Designing a minibinder against an archaeal Aha1-like domain

This site posed the problem of covering exposed nonpolar side chains while satisfying the charged and polar groups around them. The target, an archaeal Activator of Hsp90 ATPase homologue 1/2-like C-terminal domain-containing protein, presented helices bearing methionine, leucine and tryptophan, alongside strands where another tryptophan lay among arginine, lysine and glutamate.

Target sequence: MAREISEAAMVKATGHGKEHWYPILEELAKTASERKEITMGLLQAHDEHLSAWWAQMVTVTWERDTGQRVLNQSCFGDYQFSVSKTFAGDEHLTWAALAGTDWLEGMVWEEGAEFATEAGSATVRAVRPGKLLRIWWHGHGEAPKSVLEVQLWPKGEKCSLRFQHQKLPNEEDIEPLKARWREALGKIMQN

The binder was a helical protein of 65 residues.

Starting sequence: SIEDAVIESIKLAREAFLRDDAENFFELIVYKLRKRGKYEEADLYEKAKDYYLDLDSEEIRELFR

Here is the predicted structure of the unmutated complex.
């Protein structure tokens, strides 16, 4: 999930707003061969004023605002997104609901298993009960070559279930897959 | 503890950034730590960047035990 920040929060945390930071980032961009170099250059030049957190946040906000990178684009140029829902049970109950719901037809719950889905062929890369499911899509169907990670984040008596889809080759892959995983979250009900 | 700091940084990064931006955030932390001569702490954050970003708190604590 990509976070947006207010300029007021930026000023409070860094002492400056977009009018100050954006020209600096534009100068760094002129000589950077990779987008990561822009953020590192900003931090290196302003180490005493800027935490690692805010150097990254300011750069991502600038990239989004200037069209250098869309909101779900990684610093490598591929795309990613997340969708989540908080469930009323702990991670064990949430995992049971996830495993007991037919949200992905054809899925085999074994590490290393290859299986066919309606969205294409896939491989299970990790199964950690109550924690994580990772699926590698091979790109022979509706789902392009990419990675889906289903994460459980315990929150006391509750659990956040997050679908994070990574390594997407095209921006237009985002909305159909986001809709699919939102539908999946809706199906994964627990009492 | 450094263990707790690493875990908290992972939680913050995963809530605020997509995966690659979280990795880059950790590279920035490593840079700051090395500049201050804190090489052992920097190595821990670099290991976290490479291997721990997809782990939960319990799994990470087990790795430090």

All structures and outcomes here came from computational predictions of the interface, and no affinity was measured. Each variant was made from, and compared with, the best design so far, called the baseline. Replacements were always in the binder.

1. The first variant replaced Y with K at position 31 in helix 2, where the tyrosine lay against target M40, L43 and Q44. It was predicted to weaken binding greatly, and the baseline stood. No reliable bound arrangement emerged. A flexible, charged lysine was probably a poor substitute for a ring on this largely nonpolar patch.

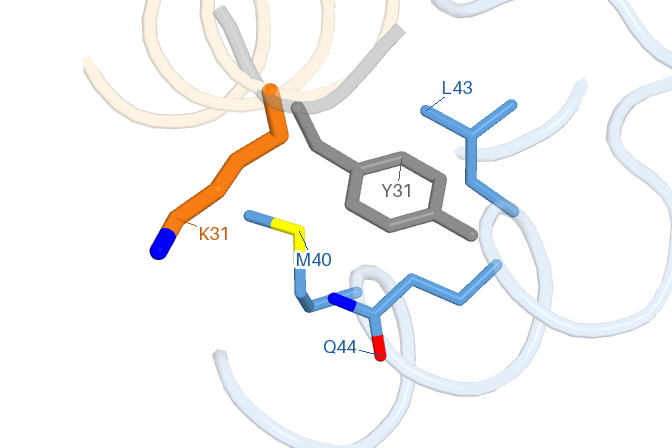
Y to K at position 31, with the old side chain gray, the new one orange, and target M40, L43 and Q44 blue. Throughout, dashed lines are the polar contacts of just the one model drawn; the text goes by what most predictions agree on, which may be fewer bonds.

2. Two replacements came together, A to D at position 16 in helix 1 and L to W at position 28 in helix 2. The alanine touched target W53 and shared a backbone hydrogen bond with R3, while the leucine sat among target T39, M40, L43, A52 and Q56. The pair was computed to be strongly unfavorable and was dropped. The complex could not be modelled with confidence. A buried charge or an oversized ring could each have been responsible.

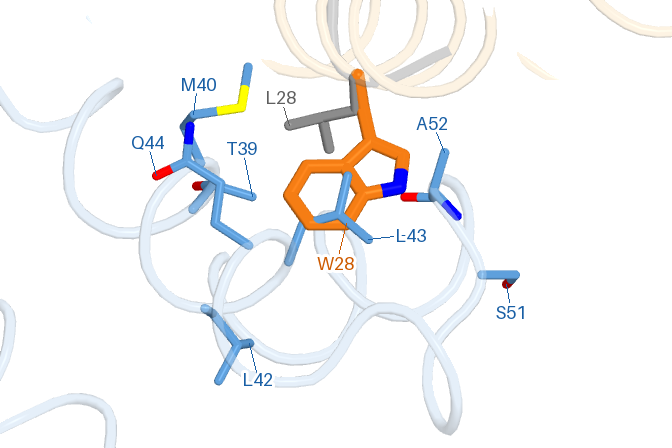
L to W at position 28, laid onto the earlier pose, near target T39, M40, L43 and A52.

3. A to G at position 16 removed the methyl group of the alanine that met target R3 and W53. This was predicted to be damaging, so alanine stayed. Glycine only grazed target M1, A2, R3 and M57. Lost packing and a more flexible helix end were plausible causes.

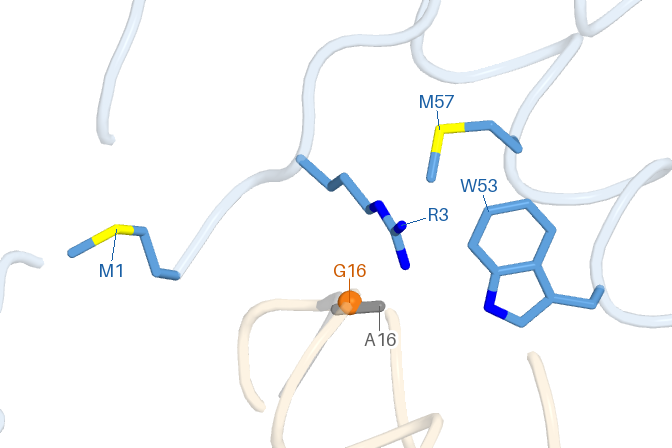
A to G at position 16, with target M1, R3, W53 and M57.

4. In the loop after helix 1, L to P at position 18 changed a residue that touched target A2, N72 and Q80. Proline was predicted to be tolerated, with no clear gain, and the baseline kept leucine. The new ring rested on target S74 and Q80, apparently trading one set of contacts for a comparable one.

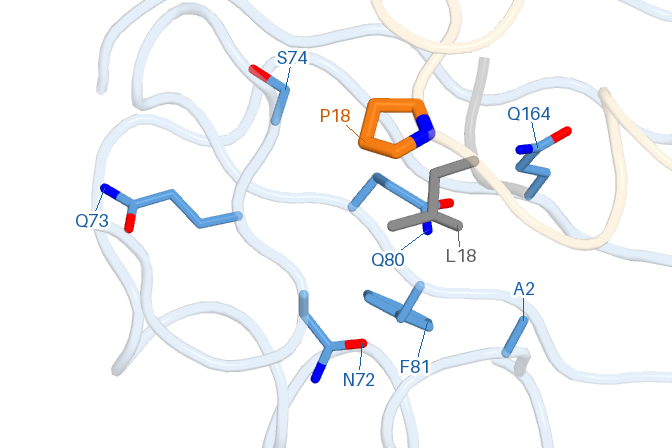
L to P at position 18, with target A2, N72, S74 and Q80.

5. A to N at position 13 altered a helix 1 residue that only brushed target W53. The replacement was predicted to weaken binding and was discarded. No dependable pose was available to explain why, although a larger polar group may have fitted badly, and asparagine favors helices less than alanine does.

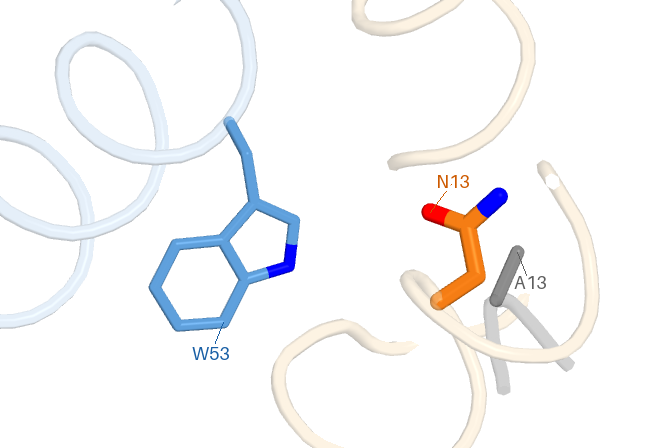
A to N at position 13, beside target W53.

6. A to W at position 16 put a large ring in place of the alanine next to target R3 and W53. Predicted to strengthen binding, this variant became the baseline. The tryptophan spread across target R3, E4, I5, W53 and M57, and binder E15 also gained contact with target R3. The indole probably covered surface that alanine left open and glycine could scarcely reach.

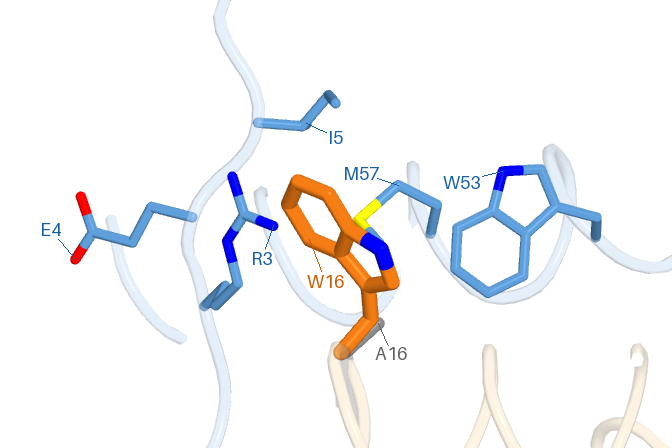
A to W at position 16, the old binder laid onto the new pose, with target R3, I5, W53 and M57.

7. This variant combined L to N at position 53 in helix 3 with D to V at position 56 in the following loop. The leucine had skimmed target W153, and the aspartate had no consistent partner. The result was computed to be highly unfavorable, and neither was kept. The asparagine made a backbone hydrogen bond to target R134, and the valine touched target K131. These contacts did not explain the decline, though losing an acid near basic target residues may have contributed.

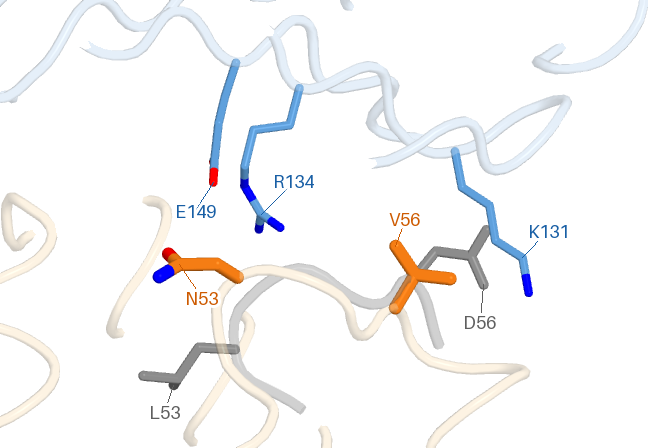
L to N at position 53 and D to V at position 56, the old binder laid onto the new pose, with target K131, R134 and E149.

8. Two loop residues changed, F to M at position 17 and S to P at position 57. The phenylalanine lay against target W53, Q56, M57 and V60, whereas the serine made no lasting contact. Binding was predicted to weaken, leaving the baseline unchanged. Methionine reached only target W53 and Q56, and proline found no partner. Reduced nonpolar coverage or a constrained loop could have accounted for the loss.

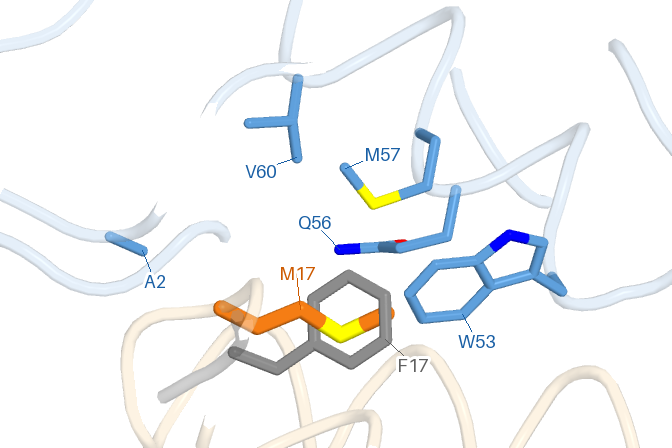
F to M at position 17, with target W53, Q56, M57 and V60.

9. L to F at position 53 was paired with L to R at position 55, in the loop after helix 3. The first leucine lightly touched target W153, and the second had no stable contact. Together they were predicted to be advantageous, and both entered the baseline. The phenylalanine made a backbone hydrogen bond to target R134, while the arginine lay along target K131, Q151 and W153. Arginine often pairs well with aromatic rings, which offered a possible reason, but the two contributions were not separated.

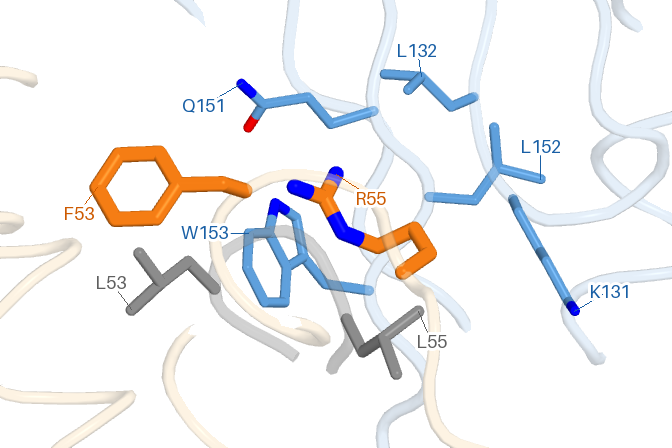
L to R at position 55 and L to F at position 53, the old binder laid onto the new pose, with target K131, Q151 and W153.

10. F to M at position 17 returned, now with R to L at position 55. The phenylalanine had covered target W53, Q56 and M57, and the arginine target K131, Q151 and W153. The combination was predicted to be severely damaging and was set aside. Methionine retained only target W53, and leucine hardly reached target R128. Thinning the packing on the target's helices and strands at once probably explained the size of the loss.

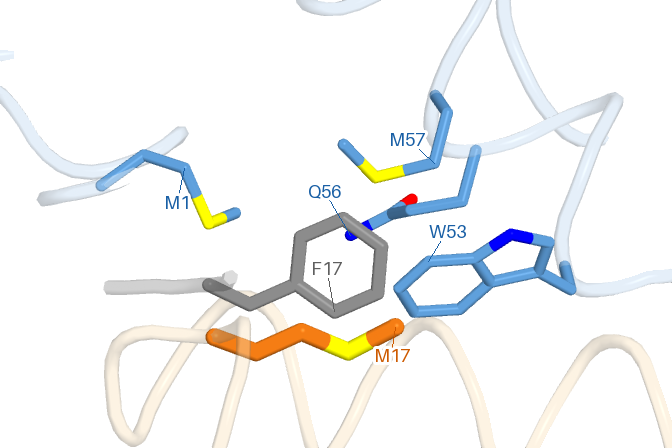
F to M at position 17, with target M1, W53, Q56 and M57.

11. S to P at position 57 was then tried alone, at a serine that still had no steady partner. It was computed to be unfavorable, and serine remained. Proline made no regular contact either, but binder I10 lost target W153 and binder R19 lost its hydrogen bond to target Q80. The restricted backbone may have subtly changed how the binder sat.

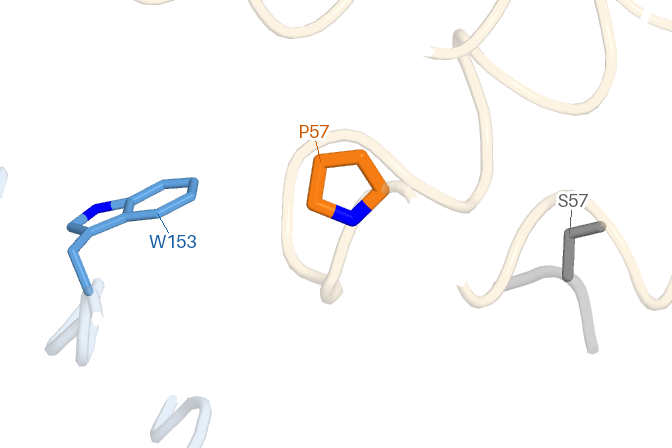
S to P at position 57, the old binder laid onto the new pose, with target W153.

12. Y to W at position 31 exchanged a tyrosine that touched target M40 and Q44 and hydrogen bonded to the latter. The replacement was computed to be favorable and was carried forward. Tryptophan gave up that bond but covered target M40, L43, Q44 and D47. Taken with the lysine variant, this suggested that the patch rewarded a broad aromatic surface.

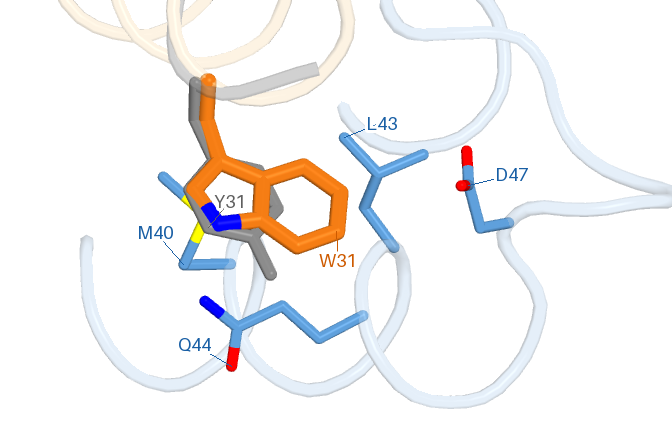
Y to W at position 31, with target M40, L43, Q44 and D47.

13. Next came D to N at position 54 in helix 3 and D to V at position 56. The first aspartate formed a salt bridge with target R134 and a backbone hydrogen bond to target R128, while the second had no persistent contact. The pair was predicted to weaken binding sharply and was not retained. The pose shifted, the asparagine held no steady contact, and the valine met target R134. Removing negative charge beside a basic surface was a likely cause, though neither replacement was isolated.

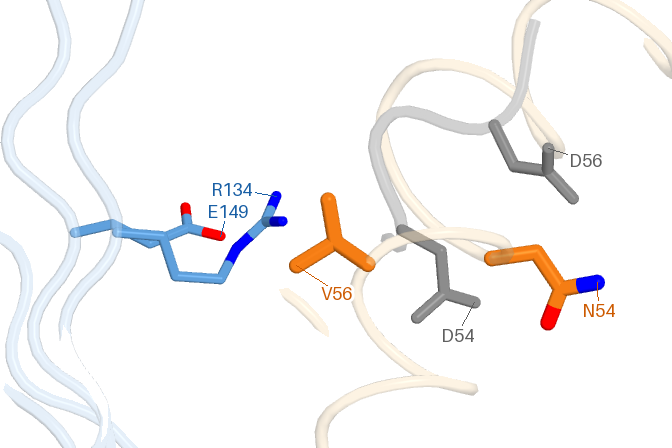
D to N at position 54 and D to V at position 56, the old binder laid onto the new pose, with target R134 and E149.

14. R to N at position 19, at the start of helix 2, accompanied S to P at position 57. The arginine made a backbone hydrogen bond to target Q80 and a salt bridge with target E149, but lay near the like charge of target R134. The serine had no regular partner. This variant was computed to be very unfavorable, and the baseline held. Asparagine hydrogen bonded to target Q164, while the bond to Q80 disappeared, as did the salt bridge from binder D21 to target R35. Proline, already costly alone, may have caused part of the decline.

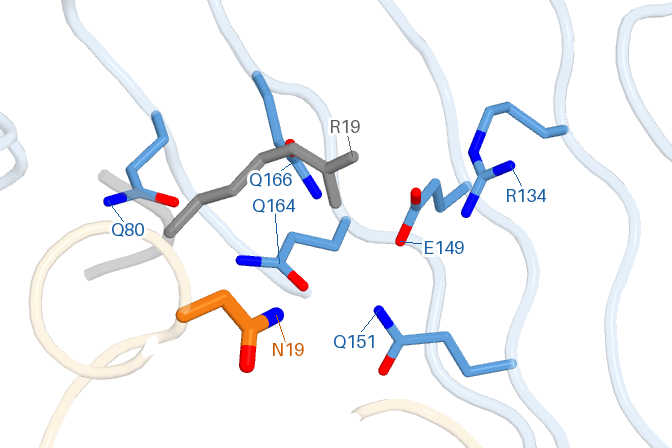
R to N at position 19, with target Q80, R134, E149 and Q164.

15. R to N at position 19 was also combined with F to Y at position 25 in helix 2. The arginine sat by target Q80, R134 and E149, and the phenylalanine against target A52 and W53. This pairing was predicted to strengthen binding and became the baseline. Asparagine kept the backbone bond to target Q80, packed against it and hydrogen bonded to target Q164, while tyrosine preserved the old ring's contacts. Amide pairing and relief of charge repulsion may have helped, but the tyrosine could also have contributed.

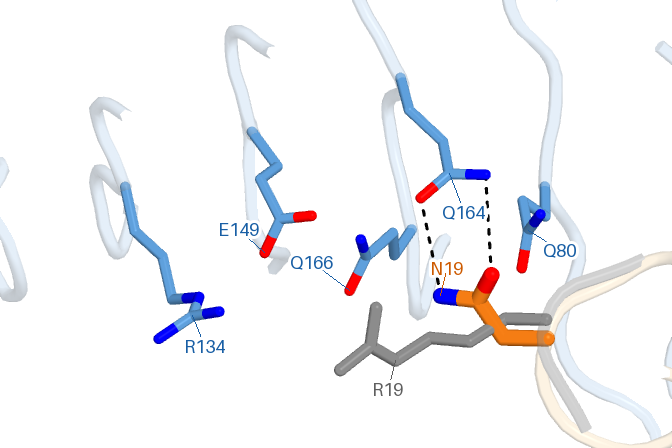
R to N at position 19, with target Q80, R134, Q164 and Q166.

16. In helix 1, R to Y at position 14 replaced an arginine that rested on target W153 and made a backbone hydrogen bond to target R162. It was predicted to be highly damaging, so arginine stayed. Tyrosine touched target Q151, W153 and R162 without that bond. Binder Y51 also lost target W153, and binder F53 lost its bond to target R134, suggesting that the rigid ring disturbed helix 3.

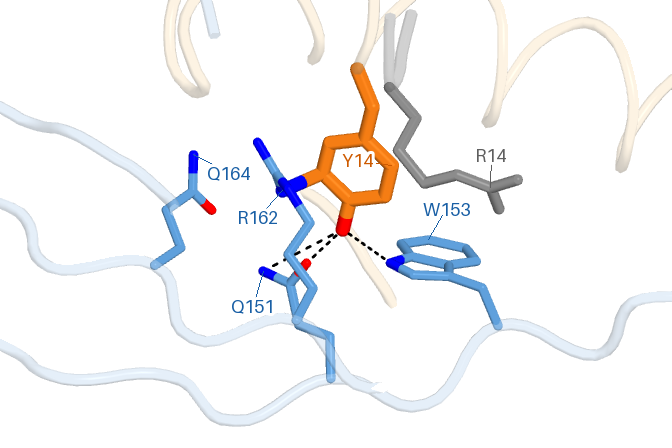
R to Y at position 14, with target Q151, W153, R162 and Q164.

17. R to F at position 14 put a ring with no hydroxyl where arginine met target W153 and R162. Predicted binding weakened greatly, and the variant was dropped. Phenylalanine touched both residues, but the backbone bond was absent and binder Y51 again lost target W153. The hydroxyl was therefore unlikely to have been tyrosine's main problem.

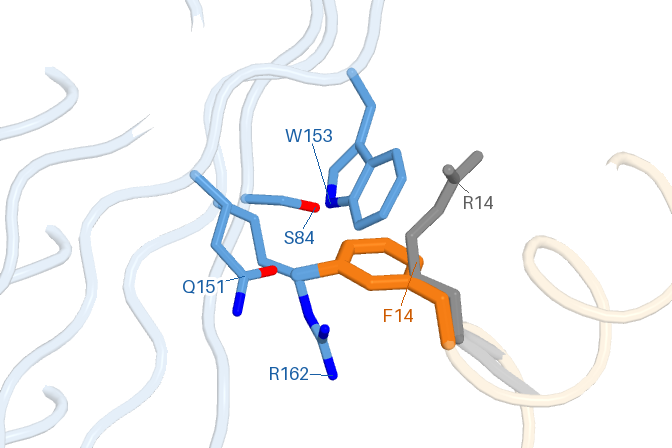
R to F at position 14, with target S84, Q151, W153 and R162.

18. R to Y at position 14 was joined by D to V at position 56, changing the arginine on target W153 and R162 and an aspartate with no firm contact. The pair was computed to be strongly unfavorable and was rejected. Tyrosine kept both contacts and the backbone bond, while valine just brushed target R134. Binder F53 and D54 lost their backbone bonds to target R134 and R128, respectively. Every aromatic variant at position 14 thus lost some helix 3 contact, perhaps because arginine's flexibility or charge suited this space better.

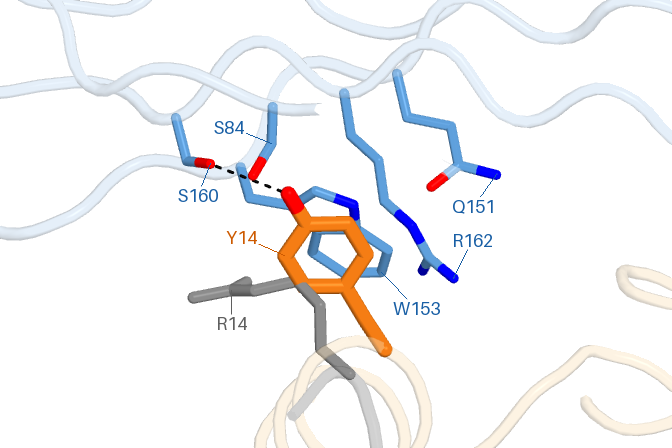
R to Y at position 14, with target Q151, W153, S160 and R162.

The best design overall was variant 15, predicted to bind far better than the start. It carried A to W at position 16, R to N at 19, F to Y at 25, Y to W at 31, L to F at 53 and L to R at 55.

Final sequence: SIEDAVIESIKLAREWFLNDDAENYFELIVWKLRKRGKYEEADLYEKAKDYYFDRDSEEIRELFR

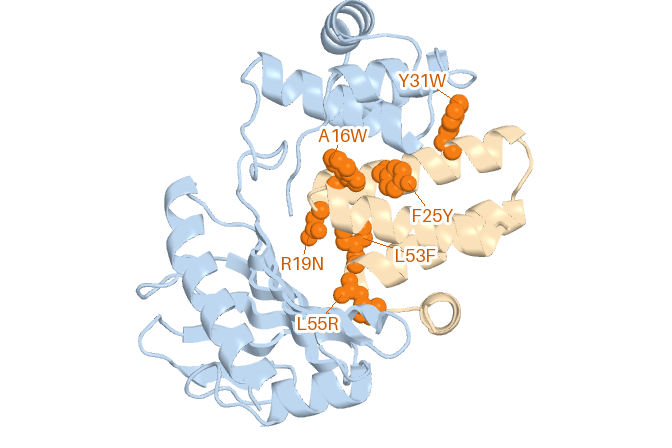
The whole final complex, with the target pale blue, the binder pale orange, and side chains that differ from the start as orange spheres.

On the target's helices, the predictions favored broad aromatic side chains: binder W16 and F17 over target W53 and M57, and binder W31 over target M40 and L43. The two tryptophans had the clearest support, each having been introduced alone. Binder Y25 and L28 completed this packing, and position 18 accepted leucine or proline. Around it, binder D20 and D21 paired with target R35 and R69, and binder K32, K35 and R36 with target D47, although these positions were never varied.

On the target's strands, the predictions favored arginine at position 14 against target W153. With evidence only from paired replacements, they also favored arginine at 55 alongside phenylalanine at 53, a neutral amide at 19 near target Q80 and Q164, and acids at 54 and 56 near target R128, K131 and R134. They argued against lysine at 31, glycine at 16, asparagine at 13, tyrosine or phenylalanine at 14, and proline at 57. Aspartate at 16, methionine at 17, tryptophan at 28, asparagine at 53 or 54, and valine at 56 appeared only in combinations computed to be unfavorable, which made them suspect without establishing their individual costs.